# Side-chain preferences of a minibinder against sigma-24

The surface covered by the binder was a largely helical patch of the RNA polymerase subunit sigma-24 from Bacteroidota, where hydrophobic side chains lay among charged ones beside a short loop. The binder was a helical protein of 64 residues.

Target sequence: MEIDPKLIKDCQNGNRKAQFALYRLCYPLLMGVCLRYRKNEPDAAAMLNQAFLKILDNLDRLPGHVPFAAWAKRITINTLIDDFRKNRKVKELIASTSIQDLPEAQGGVDYNEADKQFDAEQLEGFIRQLPPMSSKVFNLFAIDGYPHTEISKMLDISEGTSRWHLASARKKLQEMIRNAMNASKIV

Starting binder sequence: MKSKEELKEIIRENIRRHGTAKMDEEEISELADLLRRDLLAARIFFFLHGGTFAFFEEIVRAMQ

The two are predicted to dock like this:
């Protein structure tokens, strides 16, 4: 996605038509990111809107040689992760007073397969079935390309814990995919 | 856009050069179909077979 530098400049100057134009241009990209981290469209849209306000507030910090799309995506991911960290901190306080750490409640993805082909929606559904921390590590590392050194800082975990979550996620996803492929093969 | 056979060769060369992904010909064929249809699904599939983010980006660049 290439963004006209004049559009960015107009947004920095507070031009509201430019800001709305930028929002519309970013929406497909940023909504795609938000949907990978949130289970439903209203929640994903709310996170996107929060992220877009931060994008507007930080346009003057856009590095000169960083593509706008990559920079905007990073702000959006940070917004999603900050929200997750706040909820995880509350869950950890609850877990320290209870027996078990419970995974964040998520609606199950209804896997209705009309044919035997994978698509991103099906795979995203499997990722959402992972324990919440493992899901976040997988999205950050495998899809968004963050190194474990950054993931550890973003999620406030050790690099070893980040690596463990990635390995666990990979194993569980491989099993989910194998089971889906076997179920679709009828001899 | 590259043909399916051209995509399969790009994938084989990547695996041969780096040696991290382990895919048989059926899996290479599936990845080639995914590259034409859905890059996110292709990325996930490649990663689950031992690929890396950086090596997937090499495949994408070679497609273009």
């Amino acid at each position: 996605m290439e963004i006209d530098p004049k559009l960015i400049k107009d947004c920095q100057n507070g031009n509201r038509k430019a800001q709305f134009a930028l929002y519309r241009l970013c929406y497909p990209l940023l909504m795609g990111v938000c949907l990978r981290y949130r289970k439903n469209e209203p929640d994903a849209a709310a996170m996107l809107n929060q992220a877009f306000l931060k994008i507007l507030d930080n346009l003057d910090r856009l590095p000169g040689h960083v593509p706008f799309a990559a920079w905007a995506k990073r702000i959006t991911i940070n917004t999603l992760i900050d929200d997750f960290r706040k909820n995880r901190k509350v869950k950890e306080l609850i877990a320290s007073t209870s027996i078990q750490d419970l995974p964040e409640a998520q609606g199950g993805v209804d896997y209705n397969e009309a044919d035997k082909q994978f698509d991103a929606e099906q795979l995203e559904g499997f990722i959402r079935q992972l324990p919440p921390m493992s899901s976040k590590v997988f999205n950050l590392f495998a899809i968004d390309g963050y190194p474990h050194t950054e993931i550890s800082k973003m999620l406030d975990i050790s690099e070893g814990t980040s690596r463990w979550h990635l390995a666990s996620a990979r194993k569980k996803l491989q099993e989910m995919i194998r089971n889906a492929m076997n179920a679709s093969k009828i001899v | 856009m590259k043909s399916k056979e051209e995509l399969k060769e790009i994938i084989r060369e990547n695996i041969r050069r780096h040696g991290t992904a382990k895919m048989d010909e059926e899996e290479i064929s599936e990845l080639a179909d995914l590259l034409r249809r859905d890059l996110l699904a292709a990325r996930i599939f490649f990663f689950l077979h031992g690929g890396t983010f950086a090596f997937f980006e090499e495949i994408v660049r070679a497609m273009q």

All structures were predicted by computation, and all outcomes came from scoring their interfaces rather than from measurement. Each mutant was compared with the reference, the best design up to that point. Swapped residues belong to the binder, and the residues they touched belong to the target.

## 1. Asp38→Phe and Gly51→Arg

Asp38, in a loop, lay against Ala120 and hydrogen-bonded to its backbone, while Gly51, in another loop, grazed Arg170. The mutant came out far behind in the prediction. It could not be placed reliably on the target, and the two swaps could not be judged separately.

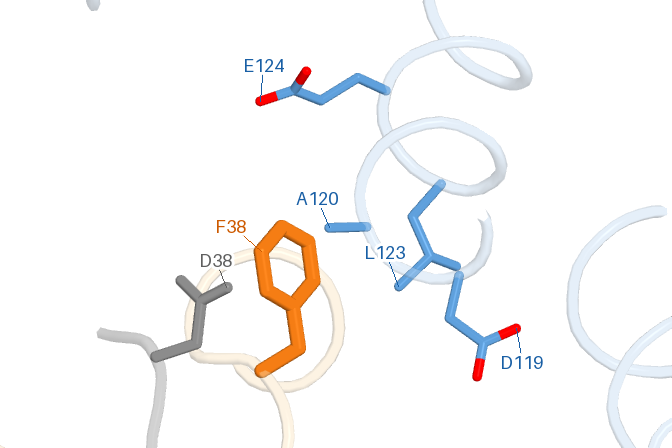
Asp38→Phe near target Asp119, Ala120, Leu123 and Glu124, with the old side chain gray, the new one orange and target residues blue. In every panel, a dashed line is a polar contact in that particular model; the text follows the consensus of the predictions, so the two can differ.

## 2. Asp38→Asn and Arg43→Glu

Asp38, the partner of Ala120, became a neutral amide, and Arg43, which rested on Ile143 from helix 3, had its charge reversed. Predicted binding was weaker, with no dependable model of the complex. A poorer hydrogen bond or an unwelcome negative charge could have been responsible.

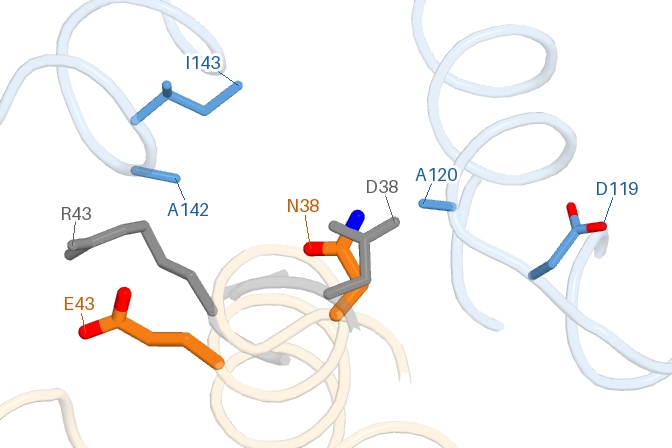
Asp38→Asn and Arg43→Glu with target Asp119, Ala120, Ala142 and Ile143.

## 3. Asp38→Leu and Phe47→Tyr

Asp38 gave way to a hydrophobic residue beside Ala120. Phe47 in helix 3, which touched Phe138, Phe141, Ala142, Leu166 and Arg170, acquired a hydroxyl. The pair was inferior by the score, and its placement was uncertain. Burying a hydroxyl may have been costly, but that swap was not tested alone.

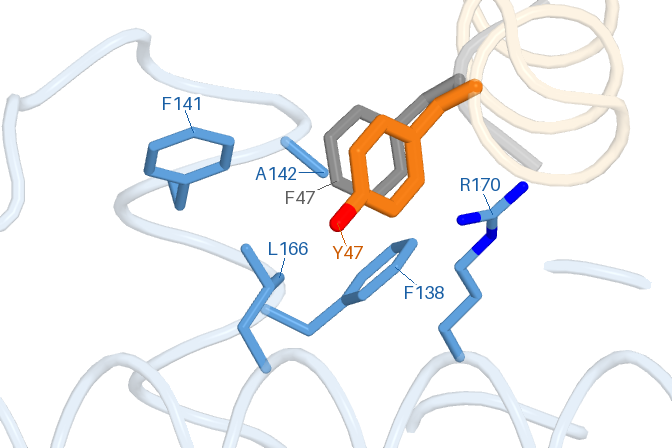
Phe47→Tyr among target Phe138, Phe141, Ala142, Leu166 and Arg170.

## 4. Asp38→Leu

Here leucine replaced the aspartate facing Ala120 with no accompanying swap. The result was a predicted loss, again without a trustworthy bound structure. Every mutant lacking Asp38 had fallen behind, suggesting that its carboxylate helped to seat the starting binder on the target backbone.

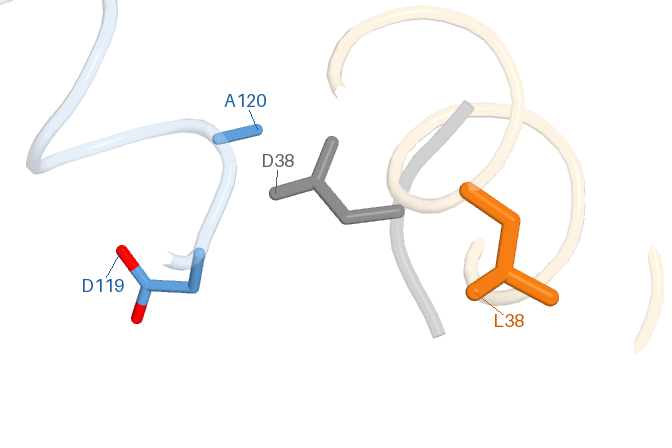
Asp38→Leu beside target Asp119 and Ala120.

## 5. Phe53→Pro

Phe53 in helix 4 lay across Ile143, Asp144 and Gly145. The score was essentially unchanged, and the starting design remained the reference. Proline touched Phe141 and Ala142 instead, apparently trading one patch for another of similar worth.

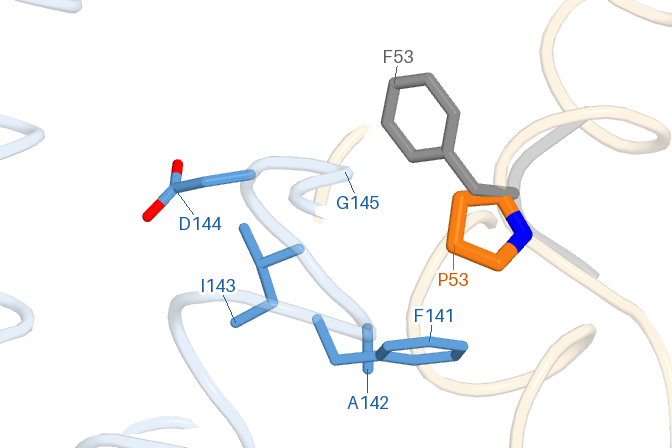
Phe53→Pro along target residues Phe141 to Gly145.

## 6. Ala41→Val

Ala41 in helix 3 contacted Asp119 and Ala120. The mutant came out ahead in the prediction and became the reference. Valine kept both partners and also reached Phe118 and Leu123, although the binder's Asp38 no longer packed against Ala120. The branched side chain probably covered hydrophobic surface that alanine had left open.

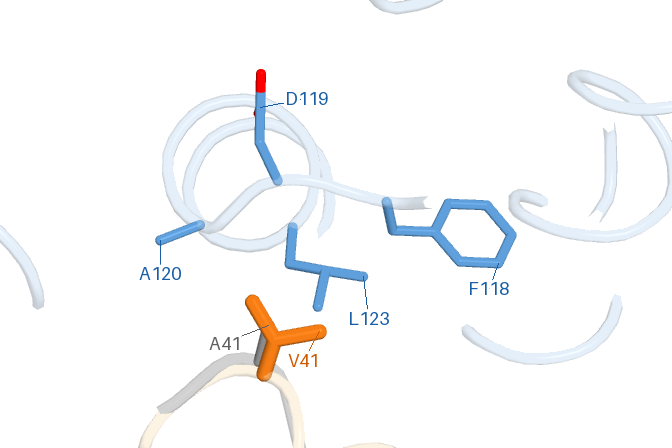
Ala41→Val with target Phe118, Asp119, Ala120 and Leu123.

## 7. Arg37→Ile and Ile44→Val

Arg37 in helix 2 only brushed Gln117 and Phe118, whereas Ile44 in helix 3 nestled among Leu123, Phe138 and Ile143. A large predicted loss followed, and no credible binding arrangement emerged. Shortening Ile44 may have left a hydrophobic cavity, though removing the arginine could also have mattered.

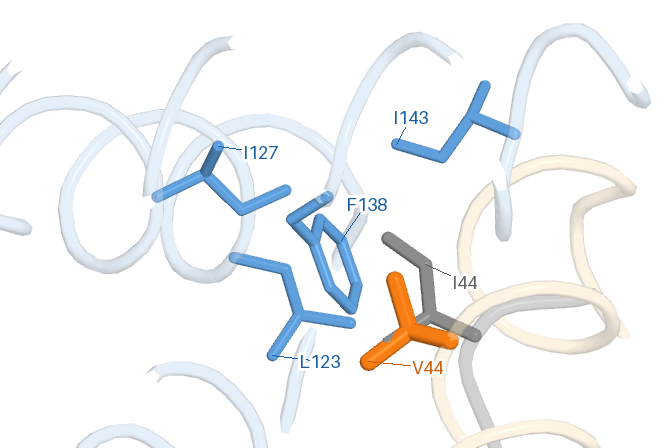
Ile44→Val amid target Leu123, Ile127, Phe138 and Ile143.

## 8. Val41→Tyr and Phe47→Val

Val41 touched Phe118, Asp119, Ala120 and Leu123, and Phe47 still met Phe138, Phe141, Ala142, Leu166 and Arg170. Predicted binding was far weaker. The model was too uncertain to assign contacts. Tyrosine may have been too bulky for position 41, but this mutant did not separate the swaps.

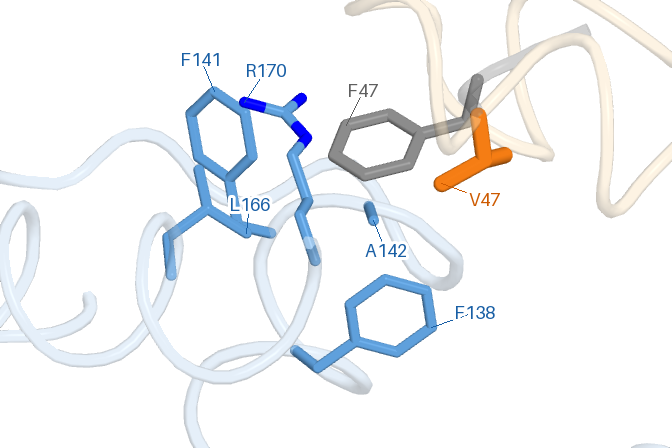
Phe47→Val with target Phe138, Phe141, Ala142, Leu166 and Arg170.

## 9. Leu48→Ala and His49→Phe

At the end of helix 3, Leu48 leaned on Arg170 and Gln174, and its backbone hydrogen-bonded to the latter. His49 had no consistent partner. This mutant was superior by the score, and both swaps were carried forward.

Ala48 kept the hydrogen bond and touched Leu173, while Phe49 covered Gln174 and Ile177. Elsewhere, binder Glu26 and Glu27 formed salt bridges with target Lys185 and Arg178, respectively, and binder Phe45 reached target Ile177. Binder Leu40 lost target Arg36 and Ile143, and binder Phe47 lost target Leu166. Together, the smaller residue and the new phenyl ring may have let the binder settle against this target helix.

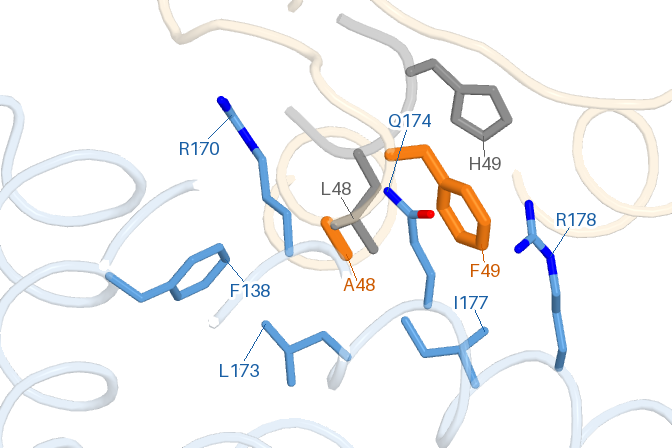
Leu48→Ala and His49→Phe facing target Arg170, Leu173, Gln174, Ile177 and Arg178.

## 10. Glu30→Met

Glu30 in helix 2 rested against Phe118 and Met181. The mutant finished level in the prediction and was not retained. Methionine had the same partners, so the aliphatic stem of glutamate probably supplied adequate packing already.

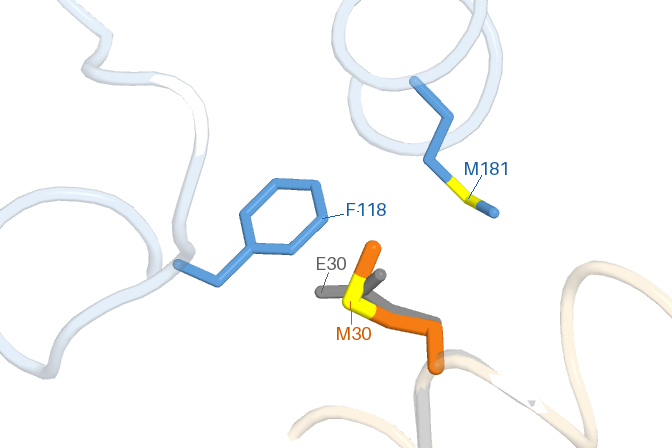
Glu30→Met beside target Phe118 and Met181.

## 11. Phe47→Val

In the current reference, Phe47 touched Phe138 and Ala142, with a hydrogen bond from its backbone to Arg170. The swap gave a predicted gain and was kept. Valine preserved these interactions and added Phe141, while binder Phe53 came against target Gly145. A compact side chain seemed to fit better here, implying that mutant 8 had suffered from Tyr41 or from its different background.

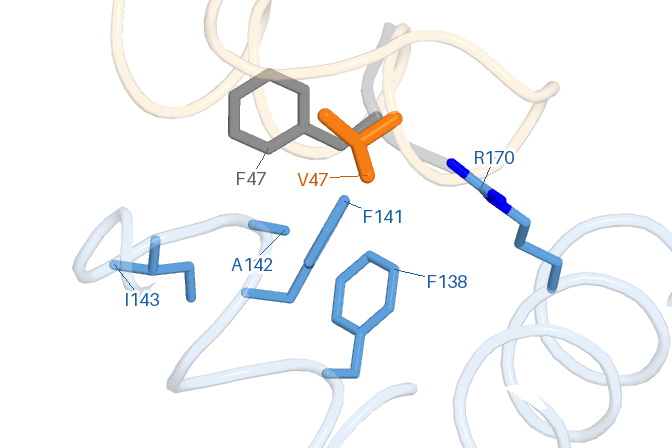
Phe47→Val among target Phe138, Phe141, Ala142, Ile143 and Arg170.

## 12. Phe49→Val and Phe53→Thr

Phe49 spanned Gln174, Ile177 and Arg178, and Phe53 touched Gly145. The mutant was far inferior by the score. Val49 scarcely reached Gln174, and Thr53 only skimmed Phe141 and Ala142. Because position 53 had earlier tolerated proline, loss of the ring at 49 was the likelier cause, though it was not isolated.

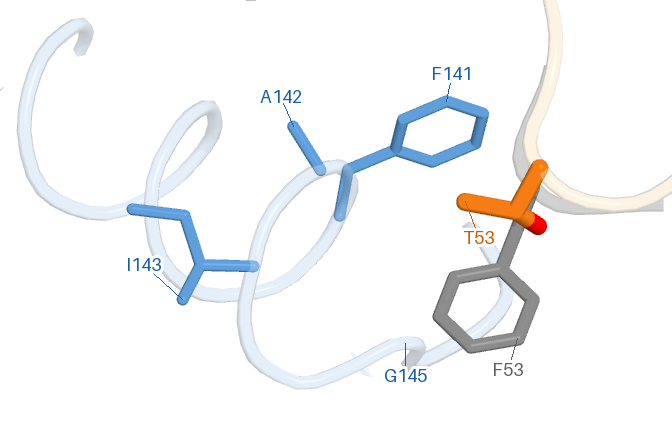
Phe53→Thr near target Phe141, Ala142, Ile143 and Gly145.

## 13. Val41→Pro and Phe53→Pro

Val41 lay against Asp119, Ala120 and Leu123, and Phe53 against Gly145. Predicted binding was stronger, and both prolines entered the reference. Pro41 retained Asp119 and Ala120, Pro53 met Phe141 and Ala142, and binder Ile44 gained target Ile127. Both positions lay near the starts of helices, where proline is readily accommodated and may stiffen the backbone. Pro53 alone had been neutral in the starting design, but neither swap was isolated in this background.

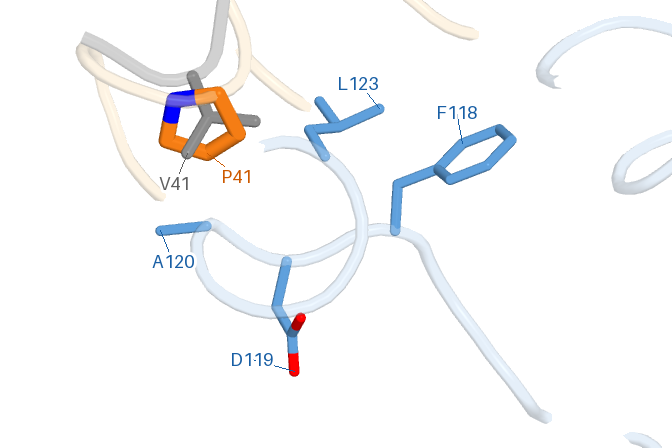
Val41→Pro with target Phe118, Asp119, Ala120 and Leu123.

## 14. Thr52→Trp

Thr52, in a loop, made only glancing contact with Phe141. There was no appreciable predicted change, and threonine stayed. Tryptophan merely brushed Phe141 and Arg170, suggesting that the position was too peripheral to use the added bulk.

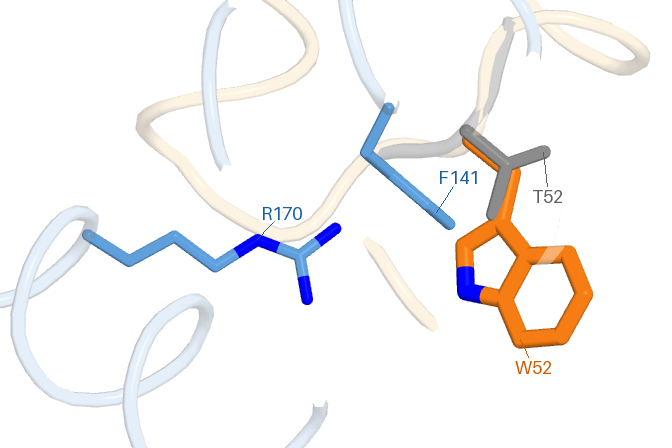
Thr52→Trp near target Phe141 and Arg170.

## 15. Glu27→Arg and Leu40→Phe

Glu27 in helix 2 formed a salt bridge with Arg178 and touched Met181, while Leu40 in helix 3 contacted Ile143. The mutant roughly matched the reference by the score and was not adopted. Arg27 kept Met181 but put a positive charge near Arg178, and Phe40 extended its packing to Arg36, Ala120 and Glu124 of the target. Binder Glu30 gained target Met181, and binder Phe49 lost target Arg178. Broader packing may have offset the charge repulsion.

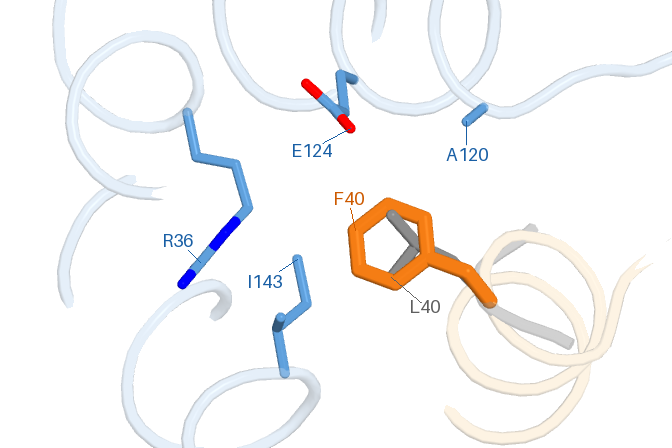
Leu40→Phe with target Arg36, Ala120, Glu124 and Ile143.

## The best design and what the target favored

Mutant 13 was the best design overall and stood far ahead of the start in the prediction, with a confidently modelled interface. It carried Ala41→Pro, Phe47→Val, Leu48→Ala, His49→Phe and Phe53→Pro.

Final binder sequence: MKSKEELKEIIRENIRRHGTAKMDEEEISELADLLRRDLLPARIFFVAFGGTPAFFEEIVRAMQ

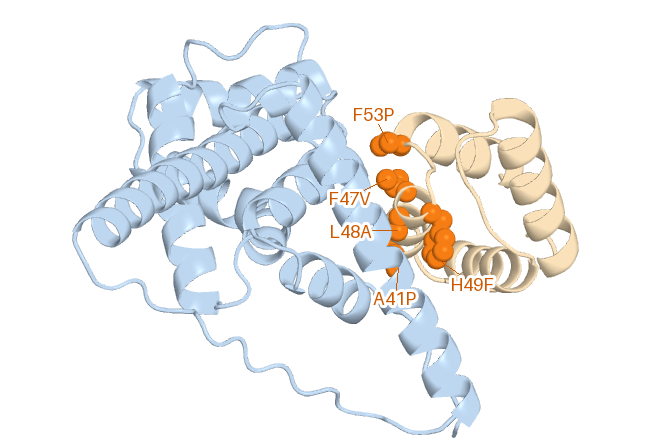
The final complex, with the target pale blue, the binder pale orange and side chains that differ from the start as orange spheres.

The predictions favored a hydrophobic face on helix 3 with side chains matched in size to the target. Binder Ile44 sat among target Leu123, Ile127, Phe138 and Ile143, and binder Phe45 covered target Phe118, Ile177 and Met181. Around them, the preferred binder residues were compact: valine at 47, and either valine at 41 or, better still, prolines at both 41 and 53. A small residue at 48 was favored together with an aromatic ring at 49.

Polar contacts completed the modelled interface, with binder Glu26 and Glu27 opposite target Lys185 and Arg178, and binder Arg37 hydrogen-bonded to the target loop at Gln117 and Phe118. Added hydrophobicity at binder positions 30 or 52 brought no predicted benefit. The predictions argued against replacing Asp38, at least in the starting design. Less certainly, since the evidence came from paired swaps, they also disfavored a bulky ring at 41 and shorter side chains at 44 or 49.